The target is a USP domain-containing protein from Aphidinae.

Target sequence: MHYLNPETRSLEYDTTQAICDATAGNVIDKLFIDFPSLKEITECSSNVCLNKSYMNYNFITFQTDIETNISQLQQYLNDRTSIKEHQKCSNEKCDGIKKTKFLISPMHLFIDVLFWEGEDMISSQRSSEAATLMKLKLCDIPQILTHSTKNYELRGVLCFYKGKGGLRSSVGHYTAYTKRYGRNWELFDDLKKKPIPVKETTTVNCEFLVYTV

Starting minibinder sequence: GSRLIAVPVVDRVLIIFKVIDGRLYLFITAPSDDPDNLNENGLKTRVFELDDEGLKRAREELKRVLN

This is the structural model for those sequences.
């Protein structure tokens, strides 16, 4: 019994602009609004200034142009979450300095690894079809990320395979690789009846990483 | 072809997104208190069509399973 796919619904997804808007990150933003991966808290250093602001990110983005090796992900996380001191308070009457602190979710950390170039880098409508996807062996992705006293373990890798033609003539296909507690890697693909065990040396086209405590 | 996005959130919770005919569906597979509706791994799958109302219900289910 395939609980993951309603059998009465089978359809080609239109290659219109709706495809260009659909990424794993877009879906995570709608679903995890109450469970952000990262919170930024900016406060003024002055004892009399009550300015405090918040920014939530449902996922963070690792898309440094690069030369970049996925092994740099821990350093990226350290840099992304280090305490930042900004210029003086935006209130004209305050002489304090703004500081930004960062809190990672106690449960999970989602990381977007899509990379866009050229016109797609500045487009307001980004899609997995237009992105450059990192090709990585599962074992080459950092298996543990640390922050403060917590270890975040790699549990999922969302992958996207572009449609034929490269443009809007076909529909791409998502798969997921998961590493459930105490088990080897498995491939989840809705074209298959059951999850398939895979080797950690499997090369995949990565879009999105899922870390959990 | 259909689109599938699977997000293993915690050890026993799996979330899968699928786009069918321009509509987004969410499948949440998680432990359940109902022993009669469990799959072979002791988990139950709930399905949501993610229009505005379905998204609200899916978020509530997510809060329940991540507790």
């Amino acid at each position: 019994m395939h609980y993951l796919n309603p059998e009465t619904r089978s359809l080609e997804y239109d290659t219109t602009q709706a495809i260009c808007d659909a990424t794993a990150g877009n879906v995570i933003d709608k679903l995890f609004i109450d469970f952000p991966s990262l919170k930024e808290i900016t406060e003024c250093s002055s004892n009399v200034c009550l300015n405090k602001s918040y920014m939530n990110y449902n996922f963070i983005t690792f898309q440094t142009d690069i030369e970049t090796n996925i092994s740099q992900l821990q350093q990226y996380l350290n840099d992304r979450t280090s305490i930042k001191e900004h210029q003086k308070c935006s209130n004209e009457k305050c002489d304090g300095i703004k500081k930004t602190k960062f809190l990672i979710s106690p449960m999970h950390l989602f990381i977007d690894v899509l990379f866009w170039e050229g016109e797609d880098m500045i487009s307001s409508q980004r899609s997995s079809e237009a992105a450059t996807l990192m090709k990585l062996k599962l074992c080459d992705i950092p298996q543990i990320l640390t922050h403060s006293t917590k270890n975040y373990e790699l549990r999922g890798v969302l992958c996207f395979y572009k449609g034929k033609g490269g443009l809007r003539s076909s529909v791409g296909h998502y798969t997921a690789y998961t590493k459930r507690y105490g088990r080897n890697w498995e491939l989840f693909d809705d074209l298959k009846k059951k999850p398939i065990p895979v080797k950690e040396t499997t090369t995949v086209n990565c879009e999105f990483l899922v870390y959990t405590v | 072809g259909s689109r599938l996005i699977a997000v293993p959130v915690v050890d026993r919770v799996l979330i899968i997104f699928k786009v069918i005919d321009g509509r987004l569906y969410l499948f949440i597979t998680a432990p359940s208190d109902d022993p009669d509706n469990l799959n072979e791994n002791g988990l139950k799958t709930r399905v949501f069509e993610l229009d505005d109302e379905g998204l609200k219900r899916a978020r509530e289910e997510l809060k329940r399973v991540l507790n």

Nothing here has been measured: all structures and effects on binding are computed predictions.

## Mutant 1: P8Y

Consider P8Y, in the binder's first strand. Relative to the starting design, predicted affinity is neither raised nor lowered. Proline lies against target G156, T178 and V210. Tyrosine instead reaches target V27, I28, L158 and F208 and hydrogen-bonds to the backbone of A24. The binder shifts, gaining backbone hydrogen bonds to target D190 but losing the contact between its L55 and target K30. Gains and losses may cancel, and the starting design remains the incumbent.

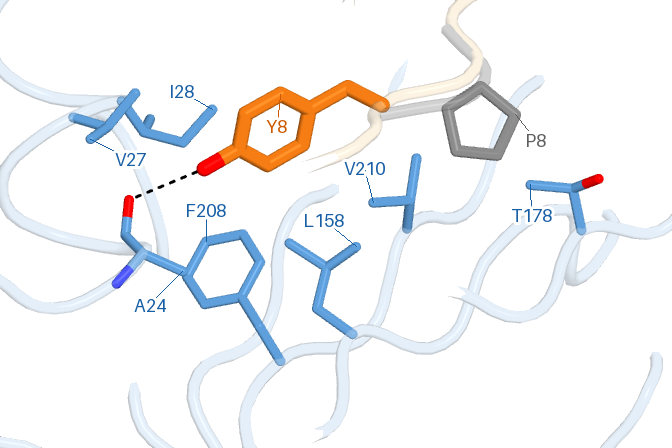
P8Y, with the old side chain in gray, the new one in orange and target residues, including A24, I28 and V210, in blue. The close-ups each come from a single predicted structure, whose polar contacts are dashed; some don't hold up in repeat predictions, and the text doesn't count them.

## Mutant 2: V19Y/L66W

According to the prediction, V19Y/L66W makes the binder no better or worse at holding the target. On strand 2, tyrosine reaches target C20, where valine has no steady partner. In the helix, L66 touches target F35 and M107, while tryptophan meets F32, F35, H108 and F110 and hydrogen-bonds to H108. The binder moves and its K18 loses a salt bridge to target D190, perhaps offsetting the added packing. Neither mutation is kept.

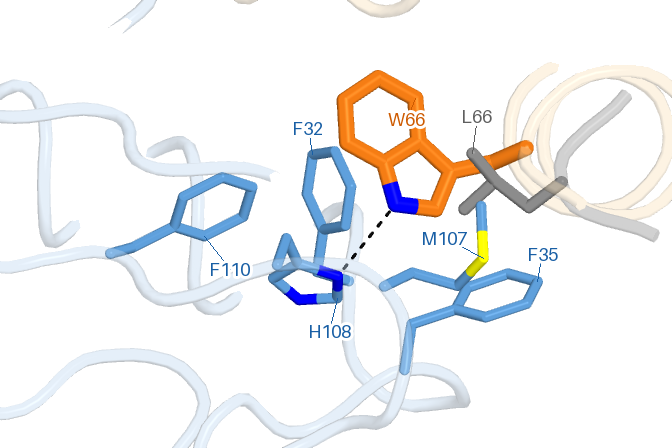
L66W beside target F32, F35, M107, H108 and F110.

## Mutant 3: I5V

The modelled interaction of the I5V mutant keeps about the strength of the incumbent's. On strand 1, isoleucine contacts target A24, L158 and Y174; the shorter valine contacts Y174 and D190. The salt bridge from binder K18 is again lost, while binder L66 picks up target F32. The extra methyl group appears to matter little in this pose, and I5 stays.

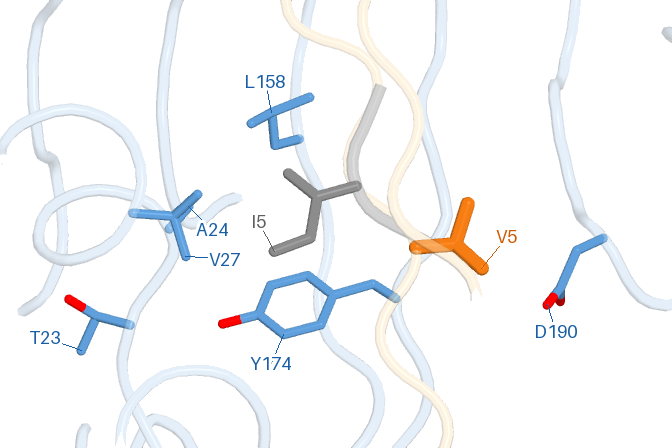
I5V among target residues including A24, L158, Y174 and D190.

## Mutant 4: P8L

With P8L, the binder is predicted to bind the target more avidly. Position 8 leaves target G156, T178 and V210 for the hydrophobic pair I28 and F32. As the binder resettles, its L4 gains a contact with target T175 and a backbone hydrogen bond to D190, and its V9 meets target T178.

Leucine plausibly suits this nonpolar patch, and it restores the backbone NH that proline denies a strand. Tyrosine also restores that NH without a net benefit, so side-chain fit probably matters. P8L becomes the incumbent.

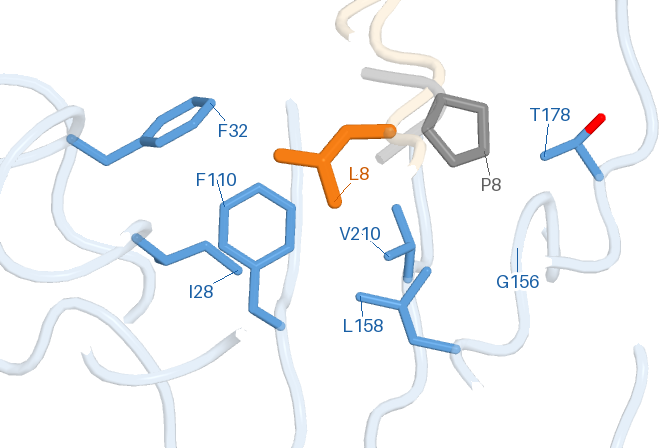
P8L with target residues including I28, F32, G156, T178 and V210.

## Mutant 5: R59Y

R59Y: a far worse binder, by prediction. From the binder's helix, arginine hydrogen-bonds to the backbone of target K30 and rests against I33. The mutant cannot be placed reliably on the target, so its contacts are unknown. A rigid ring may be unable to reproduce the reach and hydrogen bonding of arginine. R59 stays.

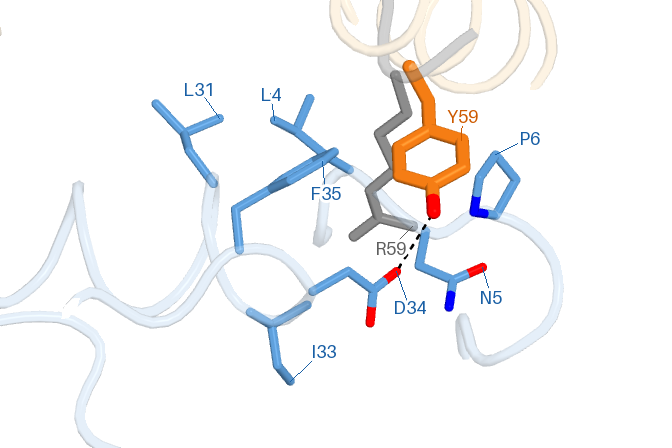
R59Y with target residues including L31, I33, D34 and F35.

## Mutant 6: A58L

Consider A58L, one position earlier in the helix. Relative to the incumbent, predicted affinity is sharply lowered. Alanine only grazes target L31, and the leucine mutant has no trustworthy bound arrangement. A light contact need not mean spare room: a larger side chain could crowd either the target or the binder's own core. Alanine is retained.

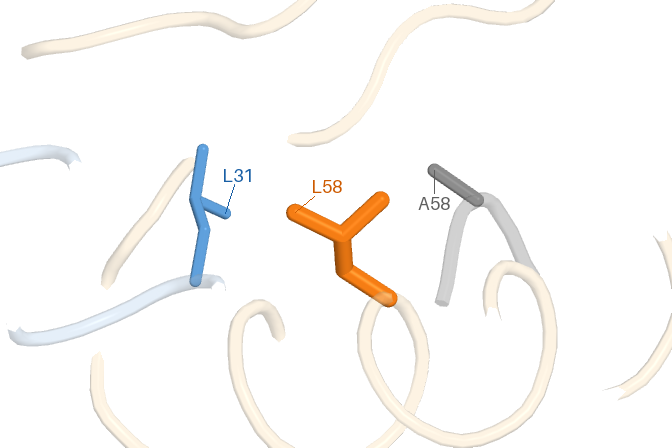
A58L next to target L31.

## Mutant 7: L8M/L62Y

According to the prediction, L8M/L62Y makes the binder worse at holding the target. Methionine on strand 1 keeps leucine's contacts with target I28 and F32 and adds V210. In the helix, tyrosine keeps target F32 and F35 but exchanges L31 for a hydrogen bond to H108.

The binder shifts, and its L14, K63 and L66 lose their packing against target R180, D34 and F35, respectively. The bulkier tyrosine may displace the helix, but the two mutations' effects cannot be separated. Both are dropped.

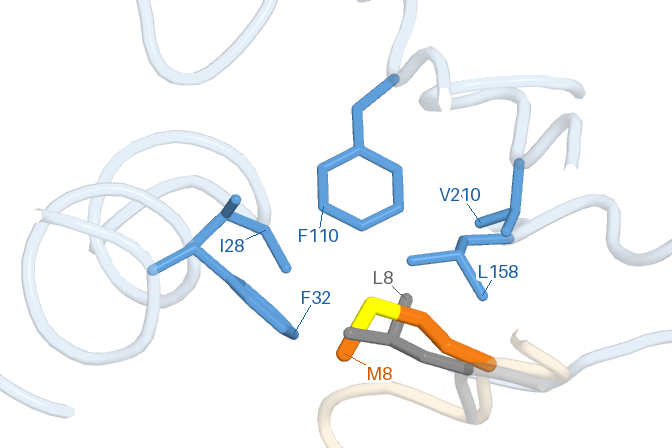
L8M amid target I28, F32, F110, L158 and V210.

## Mutant 8: L4R/R23A

The computed interaction of the L4R/R23A mutant is much weaker than the incumbent's. Binder L4, on strand 1, lies against target T175, F188 and D190 and makes a backbone hydrogen bond to D190. Binder R23, on strand 3, has no consistent target partner. No dependable pose emerges for the mutant. Losing the leucine's packing is the likelier cause, although neither mutation is tested alone. The incumbent stands.

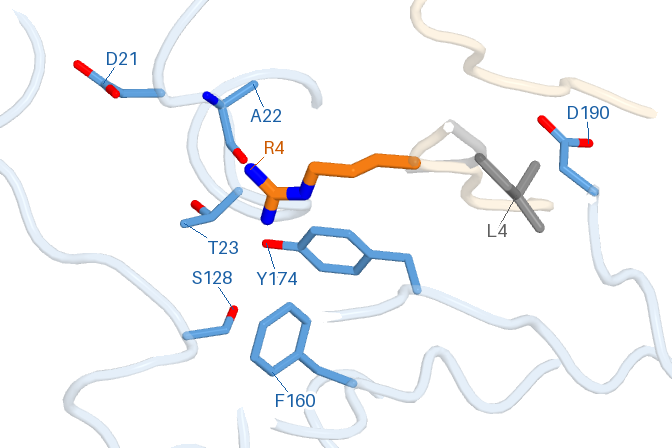
L4R, overlaid on the earlier design's pose, with target residues including D21, Y174 and D190.

## Mutant 9: D11G

With D11G, the binder is expected to hold the target more tightly. In the incumbent, this aspartate in the loop after strand 1 makes no lasting target contact. Glycine forms a backbone hydrogen bond to target T212. Binder L8 also gains target F110, while binder V9 loses T178. Glycine's conformational freedom may let the loop turn its backbone toward the target, and removing an unpaired charge could also help. The incumbent is now P8L/D11G.

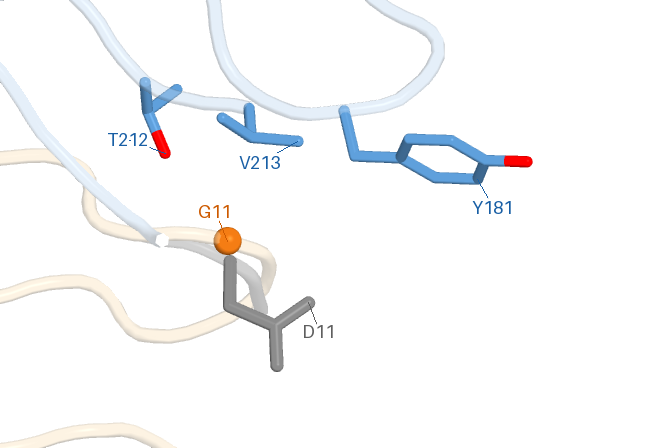
D11G near target Y181, T212 and V213.

## Mutant 10: V7F

V7F: a much poorer binder in the prediction. The incumbent's valine, on strand 1, sits against A176, T178 and F188 in the target's strands. With phenylalanine, the binder's placement becomes uncertain. Valine is compact and favors strand geometry, and the space it fills is probably too tight for an aromatic ring. V7 stays.

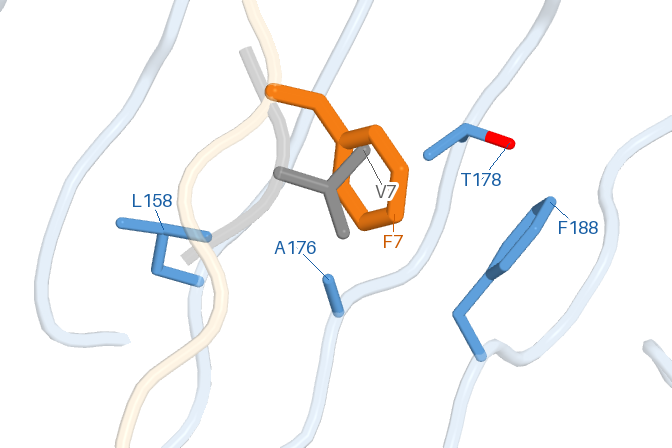
V7F with target L158, A176, T178 and F188.

## Mutant 11: R59L

Consider R59L, in the helix. Computed affinity falls far below that of the incumbent. Leucine touches target L31 but gives up arginine's hydrogen bond to the K30 backbone and its contact with I33. Some packing is gained elsewhere, but binder L8, V10 and L24 lose target F110, H108 and V27, respectively. Together with R59Y, this suggests that hydrophobic bulk cannot replace a long hydrogen-bond donor here. Arginine is retained.

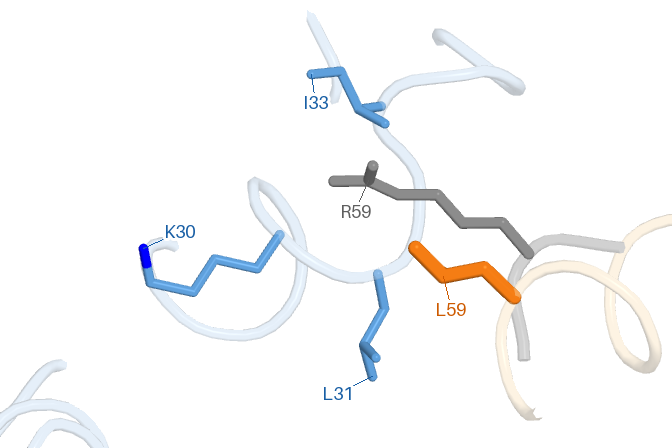
R59L beside target K30, L31 and I33.

## Mutant 12: A58M

According to the prediction, A58M makes the binder far worse at holding the target. Alanine's glancing contact with target L31 gives way to a complex too uncertain to interpret. Flexible methionine fails here as branched leucine does, which points to size as the likely problem at this helix position. The incumbent is unchanged.

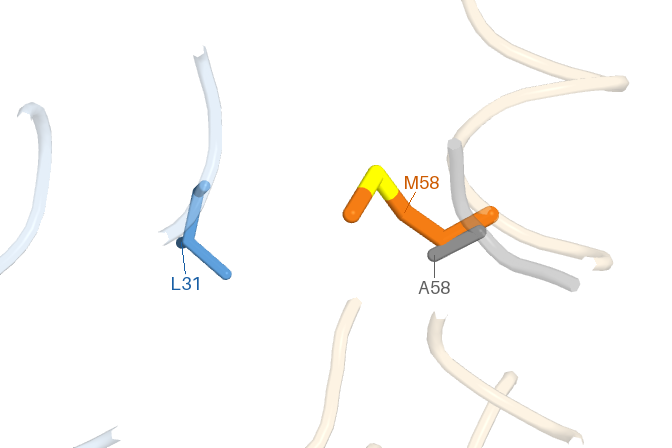
A58M next to target L31.

## Mutant 13: A6Y

The modelled interaction of the A6Y mutant loses a great deal of strength against the incumbent. Both side chains touch target L158 from strand 1, but with tyrosine the binder sits differently. Its S2 loses a hydrogen bond to target D190, and its L4 comes away from target T175 and F188, although its R59 gains target L31. The ring seems to pry the start of the strand out of position. A6 stays.

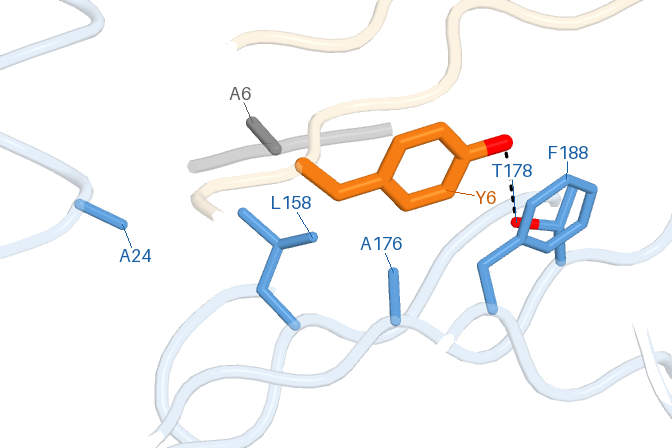
A6Y among target A24, L158, A176, T178 and F188.

## Mutant 14: I16F

With I16F, the binder is predicted to bind less avidly. Isoleucine on strand 2 contacts target F188, whereas phenylalanine meets Y3 and L4 near the target's N-terminus. Binder L14 also loses target R180. The new contacts apparently do not repay the loss of the old ones, and the mutation is dropped.

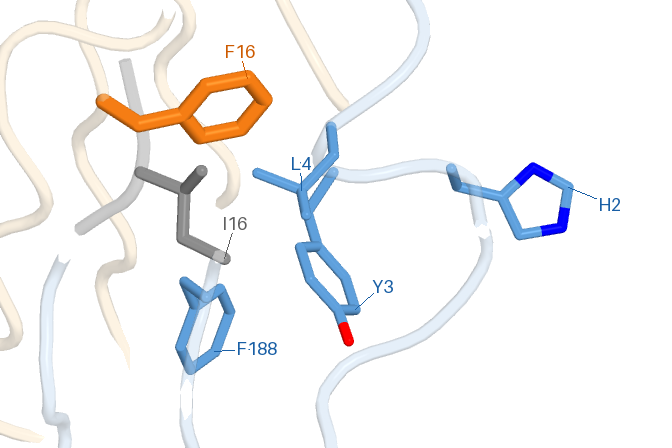
I16F with target H2, Y3, L4 and F188.

## Mutant 15: L8D

L8D: a far weaker predicted binder. Leucine on strand 1 nestles against target I28, F32 and F110; aspartate abandons them for R180. The binder moves, separating its V7 from target A176 and F188 and its L4 from target T175. Burying a carboxylate among nonpolar groups is costly, which probably explains why it leaves the patch. L8 is retained.

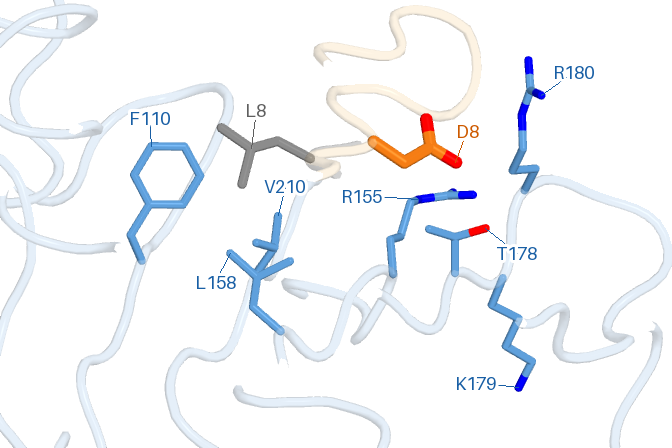
L8D with target residues including F110, R155 and R180.

## Mutant 16: F17A/L26A

Consider F17A/L26A, on strands 2 and 3. Relative to the incumbent, predicted affinity is raised. Phenylalanine at 17 touches target V27 and L31, and alanine keeps only V27. Position 26 touches target L31 before and after. Meanwhile, binder L24 gains target K30 and binder L50 gains target L31.

Smaller side chains may let this target helix settle against the surrounding binder surface, though neither mutation can be credited alone. Both join P8L/D11G in the incumbent.

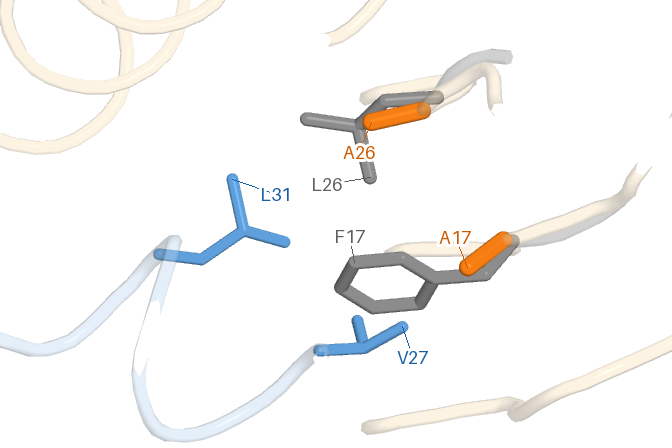
F17A/L26A beside target V27 and L31.

## Mutant 17: I16L

According to the prediction, I16L leaves the binder about as good at holding the target as before. Isoleucine on strand 2 touches target F188, while leucine has no persistent target contact. That contact therefore seems dispensable, and the penalty for I16F more likely reflects the ring's bulk or the other changes that accompany it. I16 stays.

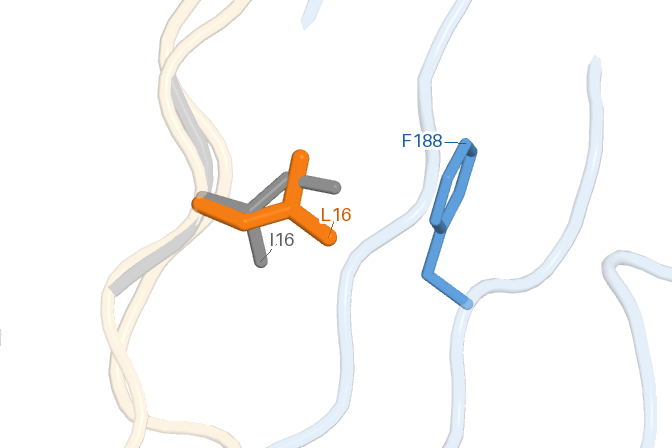
I16L near target F188.

## What the target wants

The best design overall is P8L/D11G/F17A/L26A. It is predicted to bind far better than the starting design, and its interface is modelled with confidence.

Final sequence: GSRLIAVLVVGRVLIIAKVIDGRLYAFITAPSDDPDNLNENGLKTRVFELDDEGLKRAREELKRVLN

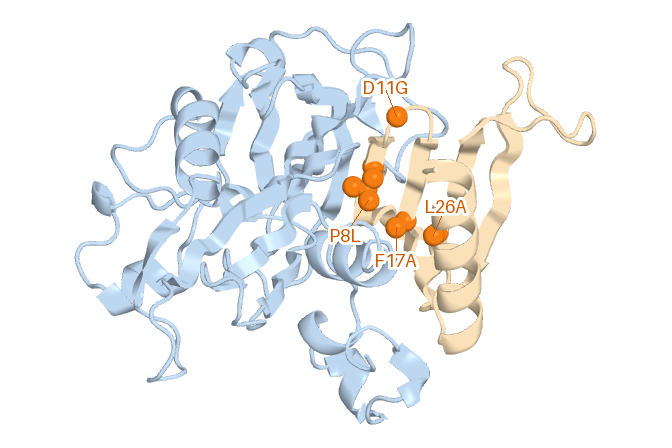
The whole final complex, with the target in pale blue, the binder in pale orange and side chains that differ from the start as orange spheres.

The predictions favor a closely fitted first strand. Binder position 8 wants an aliphatic side chain, leucine being the best tried, against target I28 and F32, with binder V10 covering nearby F32, M107, H108 and F110. Compact A6 and V7 suit the strand's middle, and binder L4 lies against target T175 and F188. Target D190 takes hydrogen bonds from binder S2 and the L4 backbone, plus a salt bridge from K18. In the loop after the strand, glycine at 11 allows a backbone hydrogen bond to target T212.

Around target V27 to F35, the predictions favor alanines at binder positions 17 and 26, tested only together, and alanine at 58. Arginine at 59 is preferred for reaching the target's K30 backbone. Binder L62 and L66 supply nonpolar packing, and binder K63 pairs with target D34.

The changes to avoid, on these predictions, are aromatic rings at binder positions 6, 7 and 16, larger residues at 58, aspartate at 8, and hydrophobic replacements for R59. L4R/R23A and L8M/L62Y are disfavored as pairs, while conservative aliphatic swaps at 5 and 16 are tolerated. Added bulk often costs predicted affinity on this surface, so a new contact is best judged alongside whatever it displaces.